# Nanobody Design Against an Iron-Sulfur Cluster Assembly Accessory Protein

The target is an iron-sulfur cluster assembly accessory protein from a Burkholderiaceae bacterium, possibly just one domain of it. The site spans strands and loops, mixing hydrophobic and charged side chains.

Target sequence: MLVPNLLPEFEAKPRVFVRKMGGEYLEIAGVKSFERNDHGSAGAEISFVIAEKQDDAVKRILQKESDGFIDVKIELSLGSLMVMKFSGQVEHYSGGAVSFALSSDITTDVVETPDTLH

Starting nanobody: EVQLVESGGGLVQPGGSLRLSCAASDYTFSIDLVGWYRQAPGKGREFVAAINSRGRTSYADSVKGRFTISRDNSKNTVYLQMNSLRAEDTAVYYCAARAEIFSDTYYWGQGTQVTVSS

In silico complex, binder last:
Amino acid sequence: MLVPNLLPEFEAKPRVFVRKMGGEYLEIAGVKSFERNDHGSAGAEISFVIAEKQDDAVKRILQKESDGFIDVKIELSLGSLMVMKFSGQVEHYSGGAVSFALSSDITTDVVETPDTLH
Amino acid sequence: EVQLVESGGGLVQPGGSLRLSCAASDYTFSIDLVGWYRQAPGKGREFVAAINSRGRTSYADSVKGRFTISRDNSKNTVYLQMNSLRAEDTAVYYCAARAEIFSDTYYWGQGTQVTVSS
């Protein structure tokens, strides 16, 4: 009887990565959810609920005094890997949450799970 | 293969102004994101300002209100207007750019000297 244990993979949590121009992606710890809010001509915002404790390197990227624009990558796995990317500027960062004003469109790619184990 | 060429540096008195330019050597090179960085003697390279292809800007706190970044997409050229210059603005100024959003490849200019001397 195999039915019950095939369902847990539907609840994959998002993994979110950030980088400055020219830097490597670093993962934001403990992302629980995210939400896009559109403000018409004022632009769009994406907000994340995150763990309060973050690595110092991640904190330096998320602090409002950090350099320039930030590339954001969101990975969602449900059978296939969905990768969303945008560039933005931090609007708000304090324990448990970070939000970005979008400076680009959001690109979305669906990457088939690599079949390298055949 | 693509070269970024900075120009407009020079010697200026405190309170003076300079306008820096950053142009791509290949007119077919489309610039997504351009940043200005500076390096004073004995210091690390620091972020100054950036502008993306949509005209969104970001500034280091130390230059806000004094420097203005702009771009002319028809000329593939980015400008940094520097007003109210101070001695601490003395540095070699570099532009850096990427051609394509989310590209890992960045191009750097050779730098232009700005000297603010009383």
């Amino acid at each position: 009887m195999l039915v019950p244990n095939l369902l847990p993979e539907f609840e994959a949590k998002p993994r979110v990565f950030v980088r400055k121009m020219g830097g490597e992606y670093l993962e934001i710890a403990g992302v629980k959810s995210f939400e896009r809010n559109d403000h018409g001509s004022a632009g769009a915002e994406i907000s994340f609920v995150i763990a309060e404790k973050q690595d110092d390197a991640v904190k330096r990227i998320l602090q409002k005094e950090s350099d320039g624009f930030i590339d954001v990558k969101i990975e969602l796995s449900l059978g296939s890997l969905m990768v969303m990317k945008f560039s933005g500027q931090v609007e708000h960062y304090s324990g448990g949450a970070v939000s970005f004003a979008l400076s680009s469109d959001i690109t979305t790619d669906v990457v088939e799970t690599p079949d390298t184990l055949h | 293969e693509v070269q970024l060429v900075e120009s407009g540096g020079g010697l200026v008195q405190p309170g003076g102004s300079l306008r820096l330019s950053c142009a791509a050597s290949d007119y077919t090179f489309s610039i997504d994101l351009v940043g200005w960085y500076r390096q004073a003697p004995g210091k690390g390279r620091e972020f100054v300002a950036a502008i993306n292809s949509r005209g969104r800007t970001s500034y280091a706190d130390s230059v806000k209100g004094r420097f203005t970044i702009s771009r002319d997409n028809s000329k593939n050229t980015v400008y940094l207007q520097m007003n109210s210059l101070r001695a601490e603005d003395t540095a070699v100024y570099y532009c850096a750019a990427r051609a394509e959003i989310f590209s890992d490849t960045y191009y750097w200019g050779q730098g232009t000297q700005v000297t603010v001397s009383s």

Every structure and binding verdict here is computed, not measured. Numbering is sequential along each chain, not an antibody scheme. Replacements are always in the nanobody, and each mutant is built on and compared with the incumbent, the best design so far.

## 1. Positions 52 and 54

Q: In CDR2, Asn52 hydrogen-bonds to the target's Ser103 backbone, and Arg54 forms a salt bridge with target Asp105. What follows from changing asparagine 52 to aspartate and arginine 54 to serine?

A: The mutant is predicted to bind worse. Asp52 rests against target Phe69 and Ser103 without the hydrogen bond, and Ser54 finds no lasting partner. Either loss could be responsible.

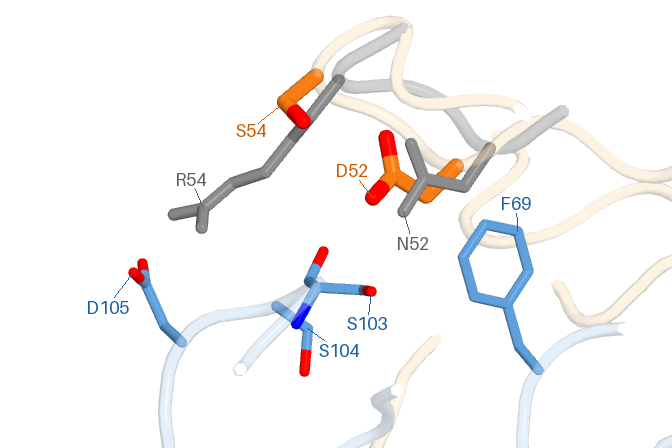
Asparagine 52 to aspartate and arginine 54 to serine near target Phe69, Ser103 and Asp105, with old side chains gray, new ones orange and target residues blue. In every panel, a dashed line is a polar contact in that particular model; the text goes by what most predictions agree on, which may be fewer bonds.

## 2. Positions 98 and 106

Q: In CDR3, Arg98 pairs with target Asp71, close to the like-charged target Arg19. Tyr106 contacts target Met21 and Gly22, hydrogen-bonding to the latter's backbone. How do arginine 98 to histidine and tyrosine 106 to tryptophan fare?

A: Predicted binding is far worse, with no reliable placement on the target. Shorter, mostly neutral histidine may forfeit the salt bridge, or tryptophan may be too bulky.

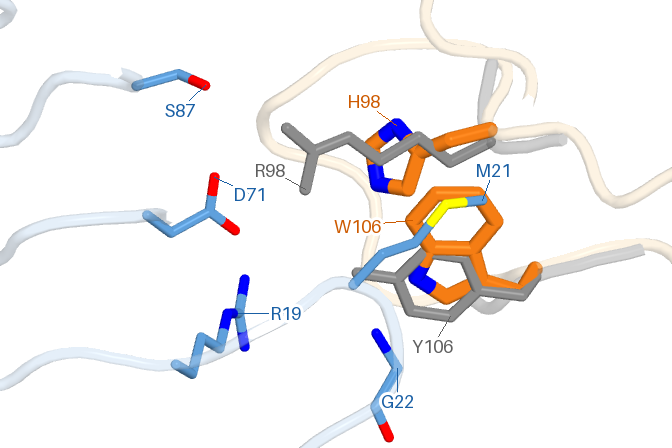
Arginine 98 to histidine and tyrosine 106 to tryptophan, overlaid on the incumbent's pose near target Arg19, Met21 and Asp71.

## 3. Positions 33 and 103

Q: Leu33 in CDR1 lies against target Met21 and Phe69, while the nanobody's Ser103 grazes target Arg19. What about leucine 33 to tyrosine with serine 103 to glutamate?

A: The pair is predicted to bind worse. Tyr33 adds a hydrogen bond to the target's Phe69 backbone, and Glu103's backbone bonds to target Arg19. However, nanobody Phe102 loses several contacts, suggesting that CDR3 shifts unfavorably.

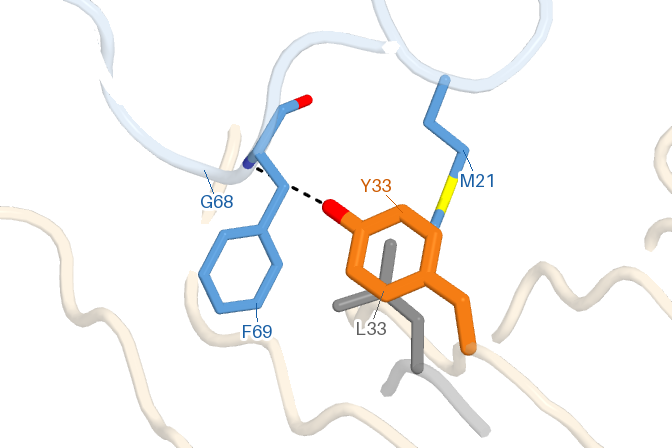
Leucine 33 to tyrosine beside target Met21, Gly68 and Phe69.

## 4. Positions 54 and 98

Q: Arg54 and Arg98 pair with target Asp105 and Asp71, respectively. What happens with arginine 54 to serine and arginine 98 to asparagine?

A: The mutant is predicted to bind far worse, and its pose is uncertain. Neutral side chains cannot form either salt bridge, which is the likely cost.

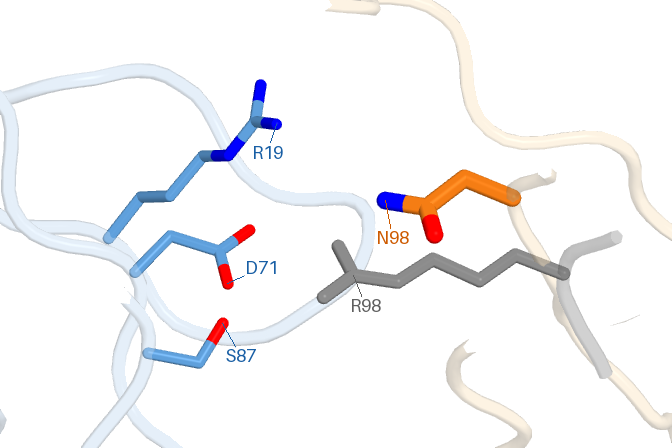
Arginine 98 to asparagine near target Arg19, Asp71 and Ser87.

## 5. Position 51

Q: Ile51 in CDR2 only brushes target Phe69. What does isoleucine 51 to tryptophan do?

A: It is predicted to bind better and becomes the incumbent. Trp51 is just as peripheral, and nanobody Phe102 loses touch with target Ser87, so the contacts do not explain the gain.

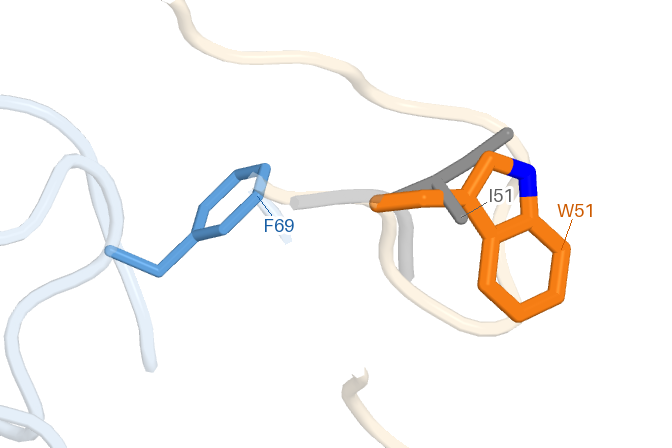
Isoleucine 51 to tryptophan near target Phe69.

## 6. Position 106

Q: In the incumbent, Tyr106 rests on target Met21 and Gly22. How does tyrosine 106 to phenylalanine compare?

A: Predicted binding is about the same, so the incumbent stays. Phe106 keeps both contacts, suggesting that the hydroxyl adds little here.

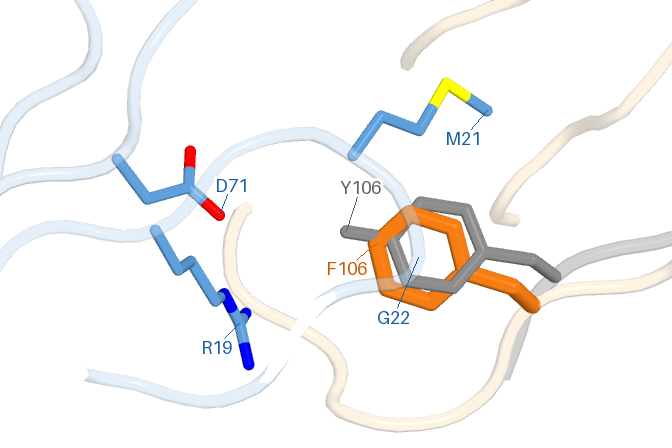
Tyrosine 106 to phenylalanine near target Arg19, Met21 and Gly22.

## 7. Positions 52 and 58

Q: Asn52 touches target Phe69 and bonds to the target's Ser103 backbone, while Ser58 lies against target Gly68 and Phe69. What comes of asparagine 52 to valine and serine 58 to glycine?

A: This mutant is predicted to bind far worse, with no dependable pose. Valine's side chain cannot hydrogen-bond and glycine has none, so both changes may loosen CDR2's hold.

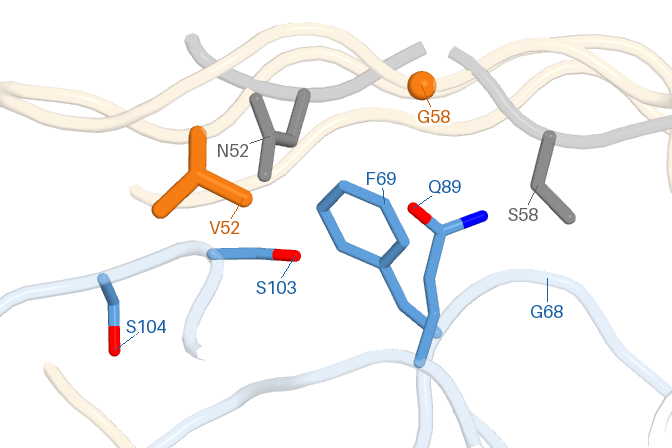
Asparagine 52 to valine and serine 58 to glycine near target Gly68, Phe69 and Ser103.

## 8. Positions 102 and 106

Q: Phe102 contacts target Asp71, Lys85 and Phe86, and its backbone bonds to target Arg19. Tyr106 covers target Met21 and Gly22. What about phenylalanine 102 to tyrosine with tyrosine 106 to aspartate?

A: The pair is predicted to bind better, and both replacements carry forward. Tyr102 lies against target Lys85, Ser104, Asp105 and Thr107, bonding to the Asp105 backbone. Asp106 keeps target Met21, bonds to the target's Gly22 backbone and forms a salt bridge with target Arg19. Nanobody Asp104 also gains a bridge to target Lys85, so better charge matching may contribute.

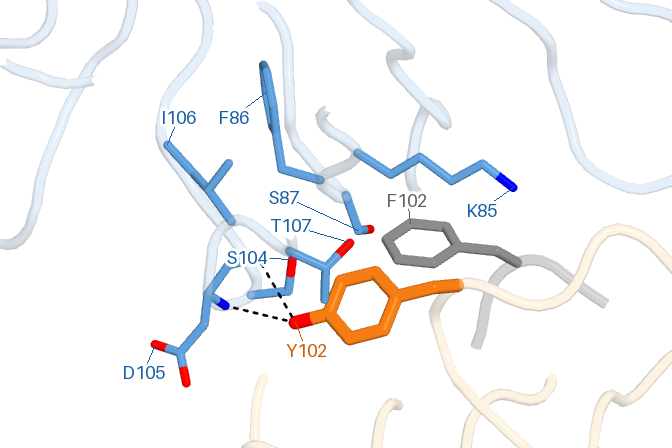
Phenylalanine 102 to tyrosine near target Lys85, Ser104, Asp105 and Thr107.

## 9. Position 96

Q: Ala96, at the base of CDR3, touches target Met21. What is the effect of alanine 96 to methionine?

A: The mutant is predicted to bind worse. Met96 keeps that contact, but nanobody Asp104 and Asp106 each lose a link to target Arg19. The longer side chain probably nudges the loop aside.

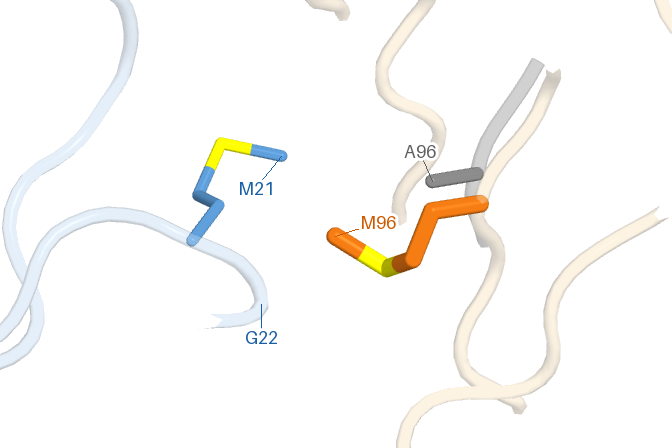
Alanine 96 to methionine beside target Met21 and Gly22.

## 10. Positions 56 and 58

Q: Arg56 contacts target Phe69 and Ser103 and bonds to the target's Leu102 backbone. Ser58 bonds to the target's Gly68 backbone. How do arginine 56 to tyrosine and serine 58 to aspartate fare?

A: Together they are predicted to bind better, giving a new incumbent. Tyr56 lies on target Phe69 and Ser103. Asp58 reaches target Ser66 and bonds to the backbones of target Asp67 and Gly68. Aromatic packing and a carboxylate accepting backbone hydrogen bonds could both help.

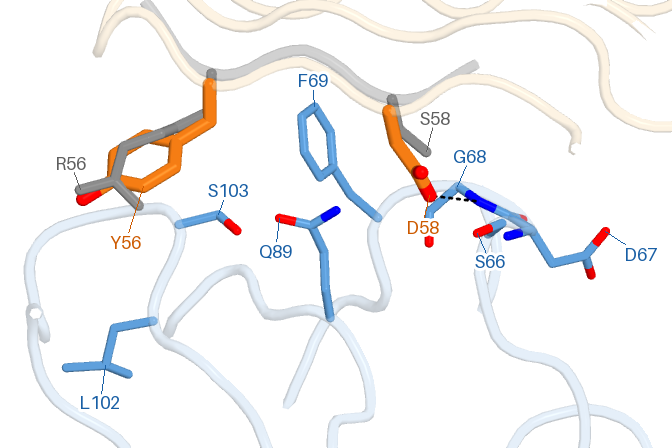
Arginine 56 to tyrosine and serine 58 to aspartate near target Ser66 through Phe69 and Ser103.

## 11. Positions 35 and 56

Q: Gly35 in CDR1 skims target Met21, and Tyr56 rests on target Phe69 and Ser103. What follows from glycine 35 to alanine and tyrosine 56 to glutamine?

A: Predicted binding is far worse. Ala35 remains marginal, Gln56 loses target Phe69, and nanobody Asp58 drops its bond to target Asp67. Losing the ring is a plausible cause, though alanine's added methyl cannot be excluded.

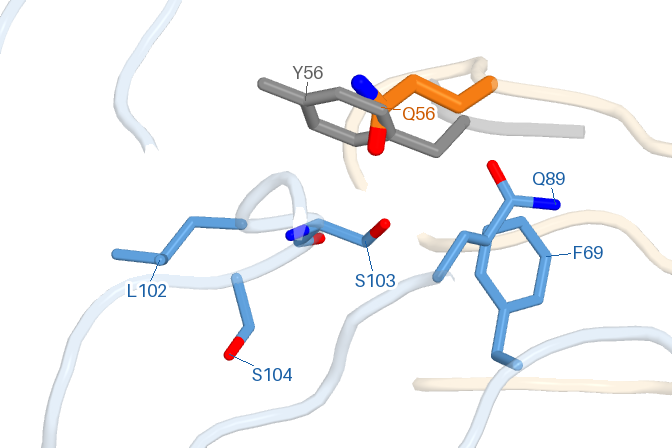
Tyrosine 56 to glutamine near target Phe69, Leu102 and Ser103.

## 12. Positions 102 and 106

Q: Tyr102 spans target Lys85, Ser104, Asp105 and Thr107. Asp106 contacts target Met21 and the Gly22 backbone, though its bridge to target Arg19 is not consistently modelled. What about tyrosine 102 to isoleucine and aspartate 106 to glutamate?

A: The mutant is predicted to bind about as well and is not adopted. Ile102 sits against target Lys85 and Phe86, while Glu106 preserves aspartate's charge and contacts. Both positions appear to allow some variation.

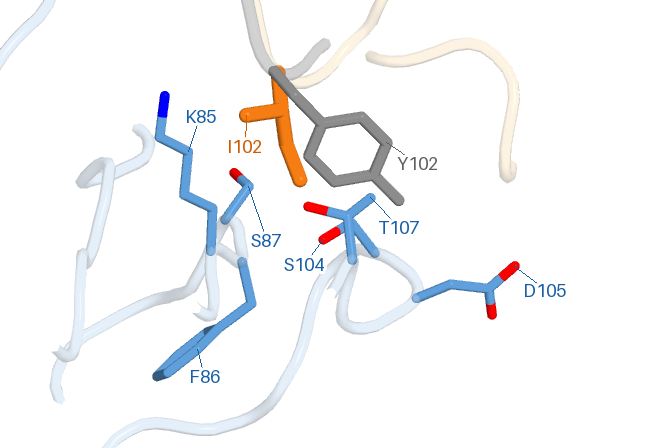
Tyrosine 102 to isoleucine near target Lys85, Phe86 and Thr107.

## 13. Positions 54 and 104

Q: Arg54 pairs with target Asp105, and nanobody Asp104 with target Arg19 and Lys85. What happens with arginine 54 to alanine and aspartate 104 to alanine?

A: This pair is predicted to bind worse. Ala54 hardly reaches the target, and Ala104 retains only a backbone bond to target Arg19. The missing salt bridges probably account for the decline.

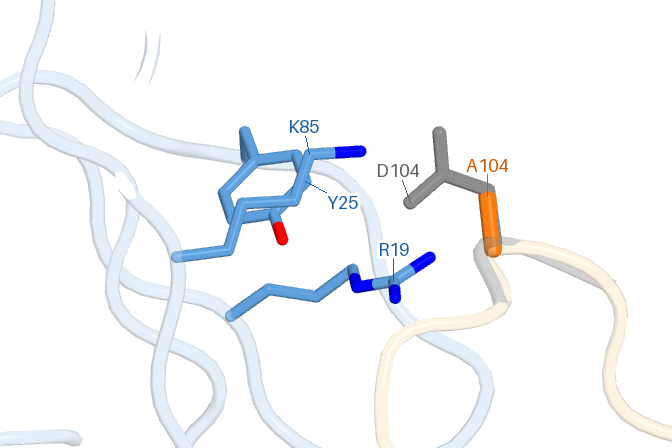
Aspartate 104 to alanine near target Arg19, Tyr25 and Lys85.

## 14. Positions 56 and 101

Q: Tyr56 contacts target Phe69 and Ser103, and Ile101 in CDR3 contacts target Ser104. How do tyrosine 56 to phenylalanine and isoleucine 101 to leucine compare?

A: Predicted binding is essentially unchanged, and the incumbent stays. Phe56 keeps both partners, while Leu101 only grazes target Ser104. The ring at 56 seems to matter more than its hydroxyl.

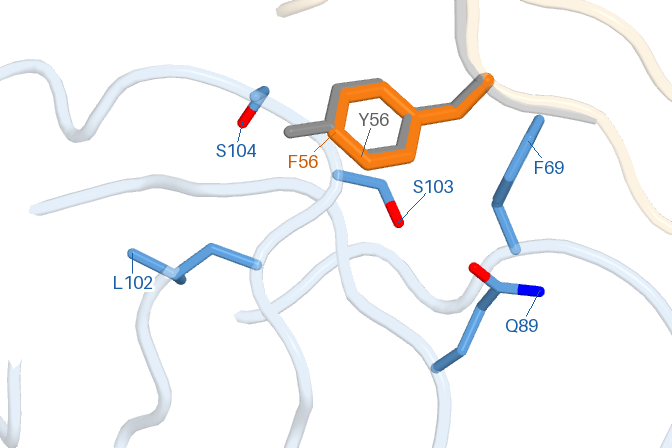
Tyrosine 56 to phenylalanine near target Phe69 and Ser103.

## 15. Position 106

Q: Asp106 touches target Met21 and bonds to the target's Gly22 backbone. What does aspartate 106 to tyrosine do?

A: It is predicted to bind far worse. Tyr106 contacts target Arg19, Met21 and Gly22 and bonds to target Asp71, but nanobody Asp58 and Ala96 lose contacts. In this setting, an acid near target Arg19 apparently suits better than a bulky ring.

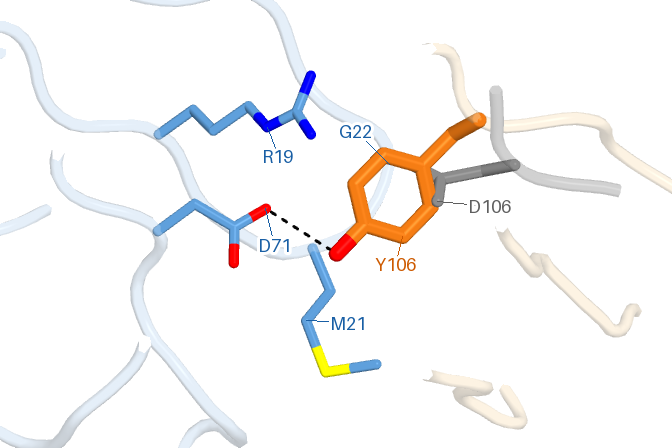
Aspartate 106 to tyrosine near target Arg19, Met21, Gly22 and Asp71.

## 16. Positions 102 and 104

Q: Tyr102 lies against target Lys85 and Thr107 and bonds to the target's Asp105 backbone. Asp104 bridges target Arg19 and Lys85. What about tyrosine 102 to phenylalanine with aspartate 104 to glutamate?

A: The mutant is predicted to bind about equally and is set aside. Phe102 loses the hydrogen bond but contacts target Lys85, Phe86 and Thr107, and Glu104 keeps both salt bridges. Packing and charge appear sufficient.

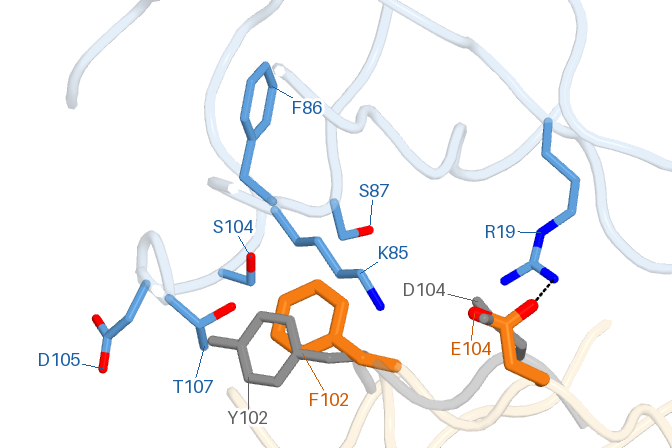
Tyrosine 102 to phenylalanine and aspartate 104 to glutamate near target Arg19, Lys85, Phe86 and Thr107.

## 17. Positions 58 and 106

Q: Asp58 bonds to the backbones of target Asp67 and Gly68, while Asp106 contacts target Met21 and Gly22. What comes of aspartate 58 to serine and aspartate 106 to glutamine?

A: The pair is predicted to bind far worse. Ser58 trades those backbone bonds for one to target Gln89. Gln106 keeps aspartate's contacts but lacks its charge. Losing either carboxylate could explain the drop.

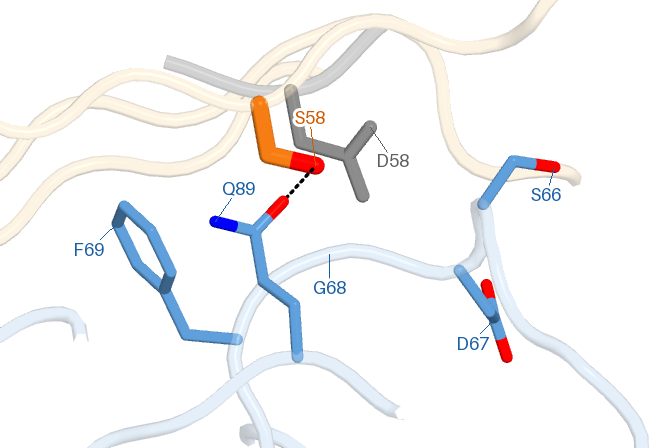
Aspartate 58 to serine near target Ser66 through Phe69 and Gln89.

## The resulting design

The overall best is mutant 10, carrying Trp51, Tyr56, Asp58, Tyr102 and Asp106. It is predicted to bind far better than the starting nanobody, with a confidently modelled interface.

Final sequence: EVQLVESGGGLVQPGGSLRLSCAASDYTFSIDLVGWYRQAPGKGREFVAAWNSRGYTDYADSVKGRFTISRDNSKNTVYLQMNSLRAEDTAVYYCAARAEIYSDTDYWGQGTQVTVSS

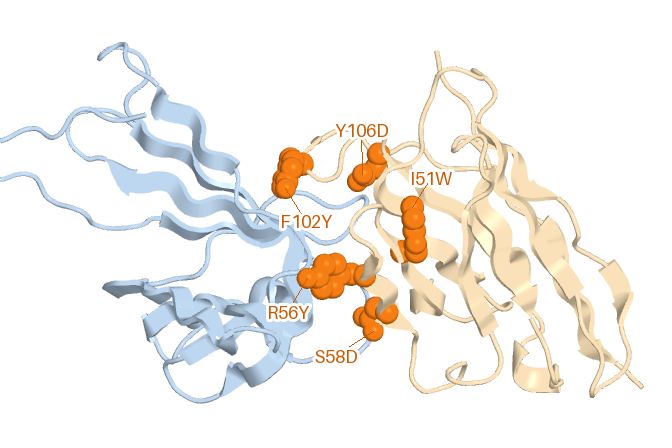
The final complex, with the target pale blue, the nanobody pale orange and side chains that differ from the start as orange spheres.

## What this target wants

Around target Phe69, the predictions favor an aromatic ring at nanobody position 56, with Leu33 packing alongside and Asp58 bonding to the neighboring loop's backbone. They also favor Trp51, for reasons the contacts leave open.

Elsewhere they favor matched charges and polar anchors: Arg54 for target Asp105, Arg98 for target Asp71, Asn52 for the target's Ser103 backbone, and acids at 104 and 106 near target Arg19. Position 102 accepts tyrosine, phenylalanine or isoleucine against target Lys85.

They disfavor methionine's bulk at 96, a return to tyrosine at 106, and stripping away the charged or hydrogen-bonding anchors. Most replacements come in pairs, so these single-position preferences are largely inferences.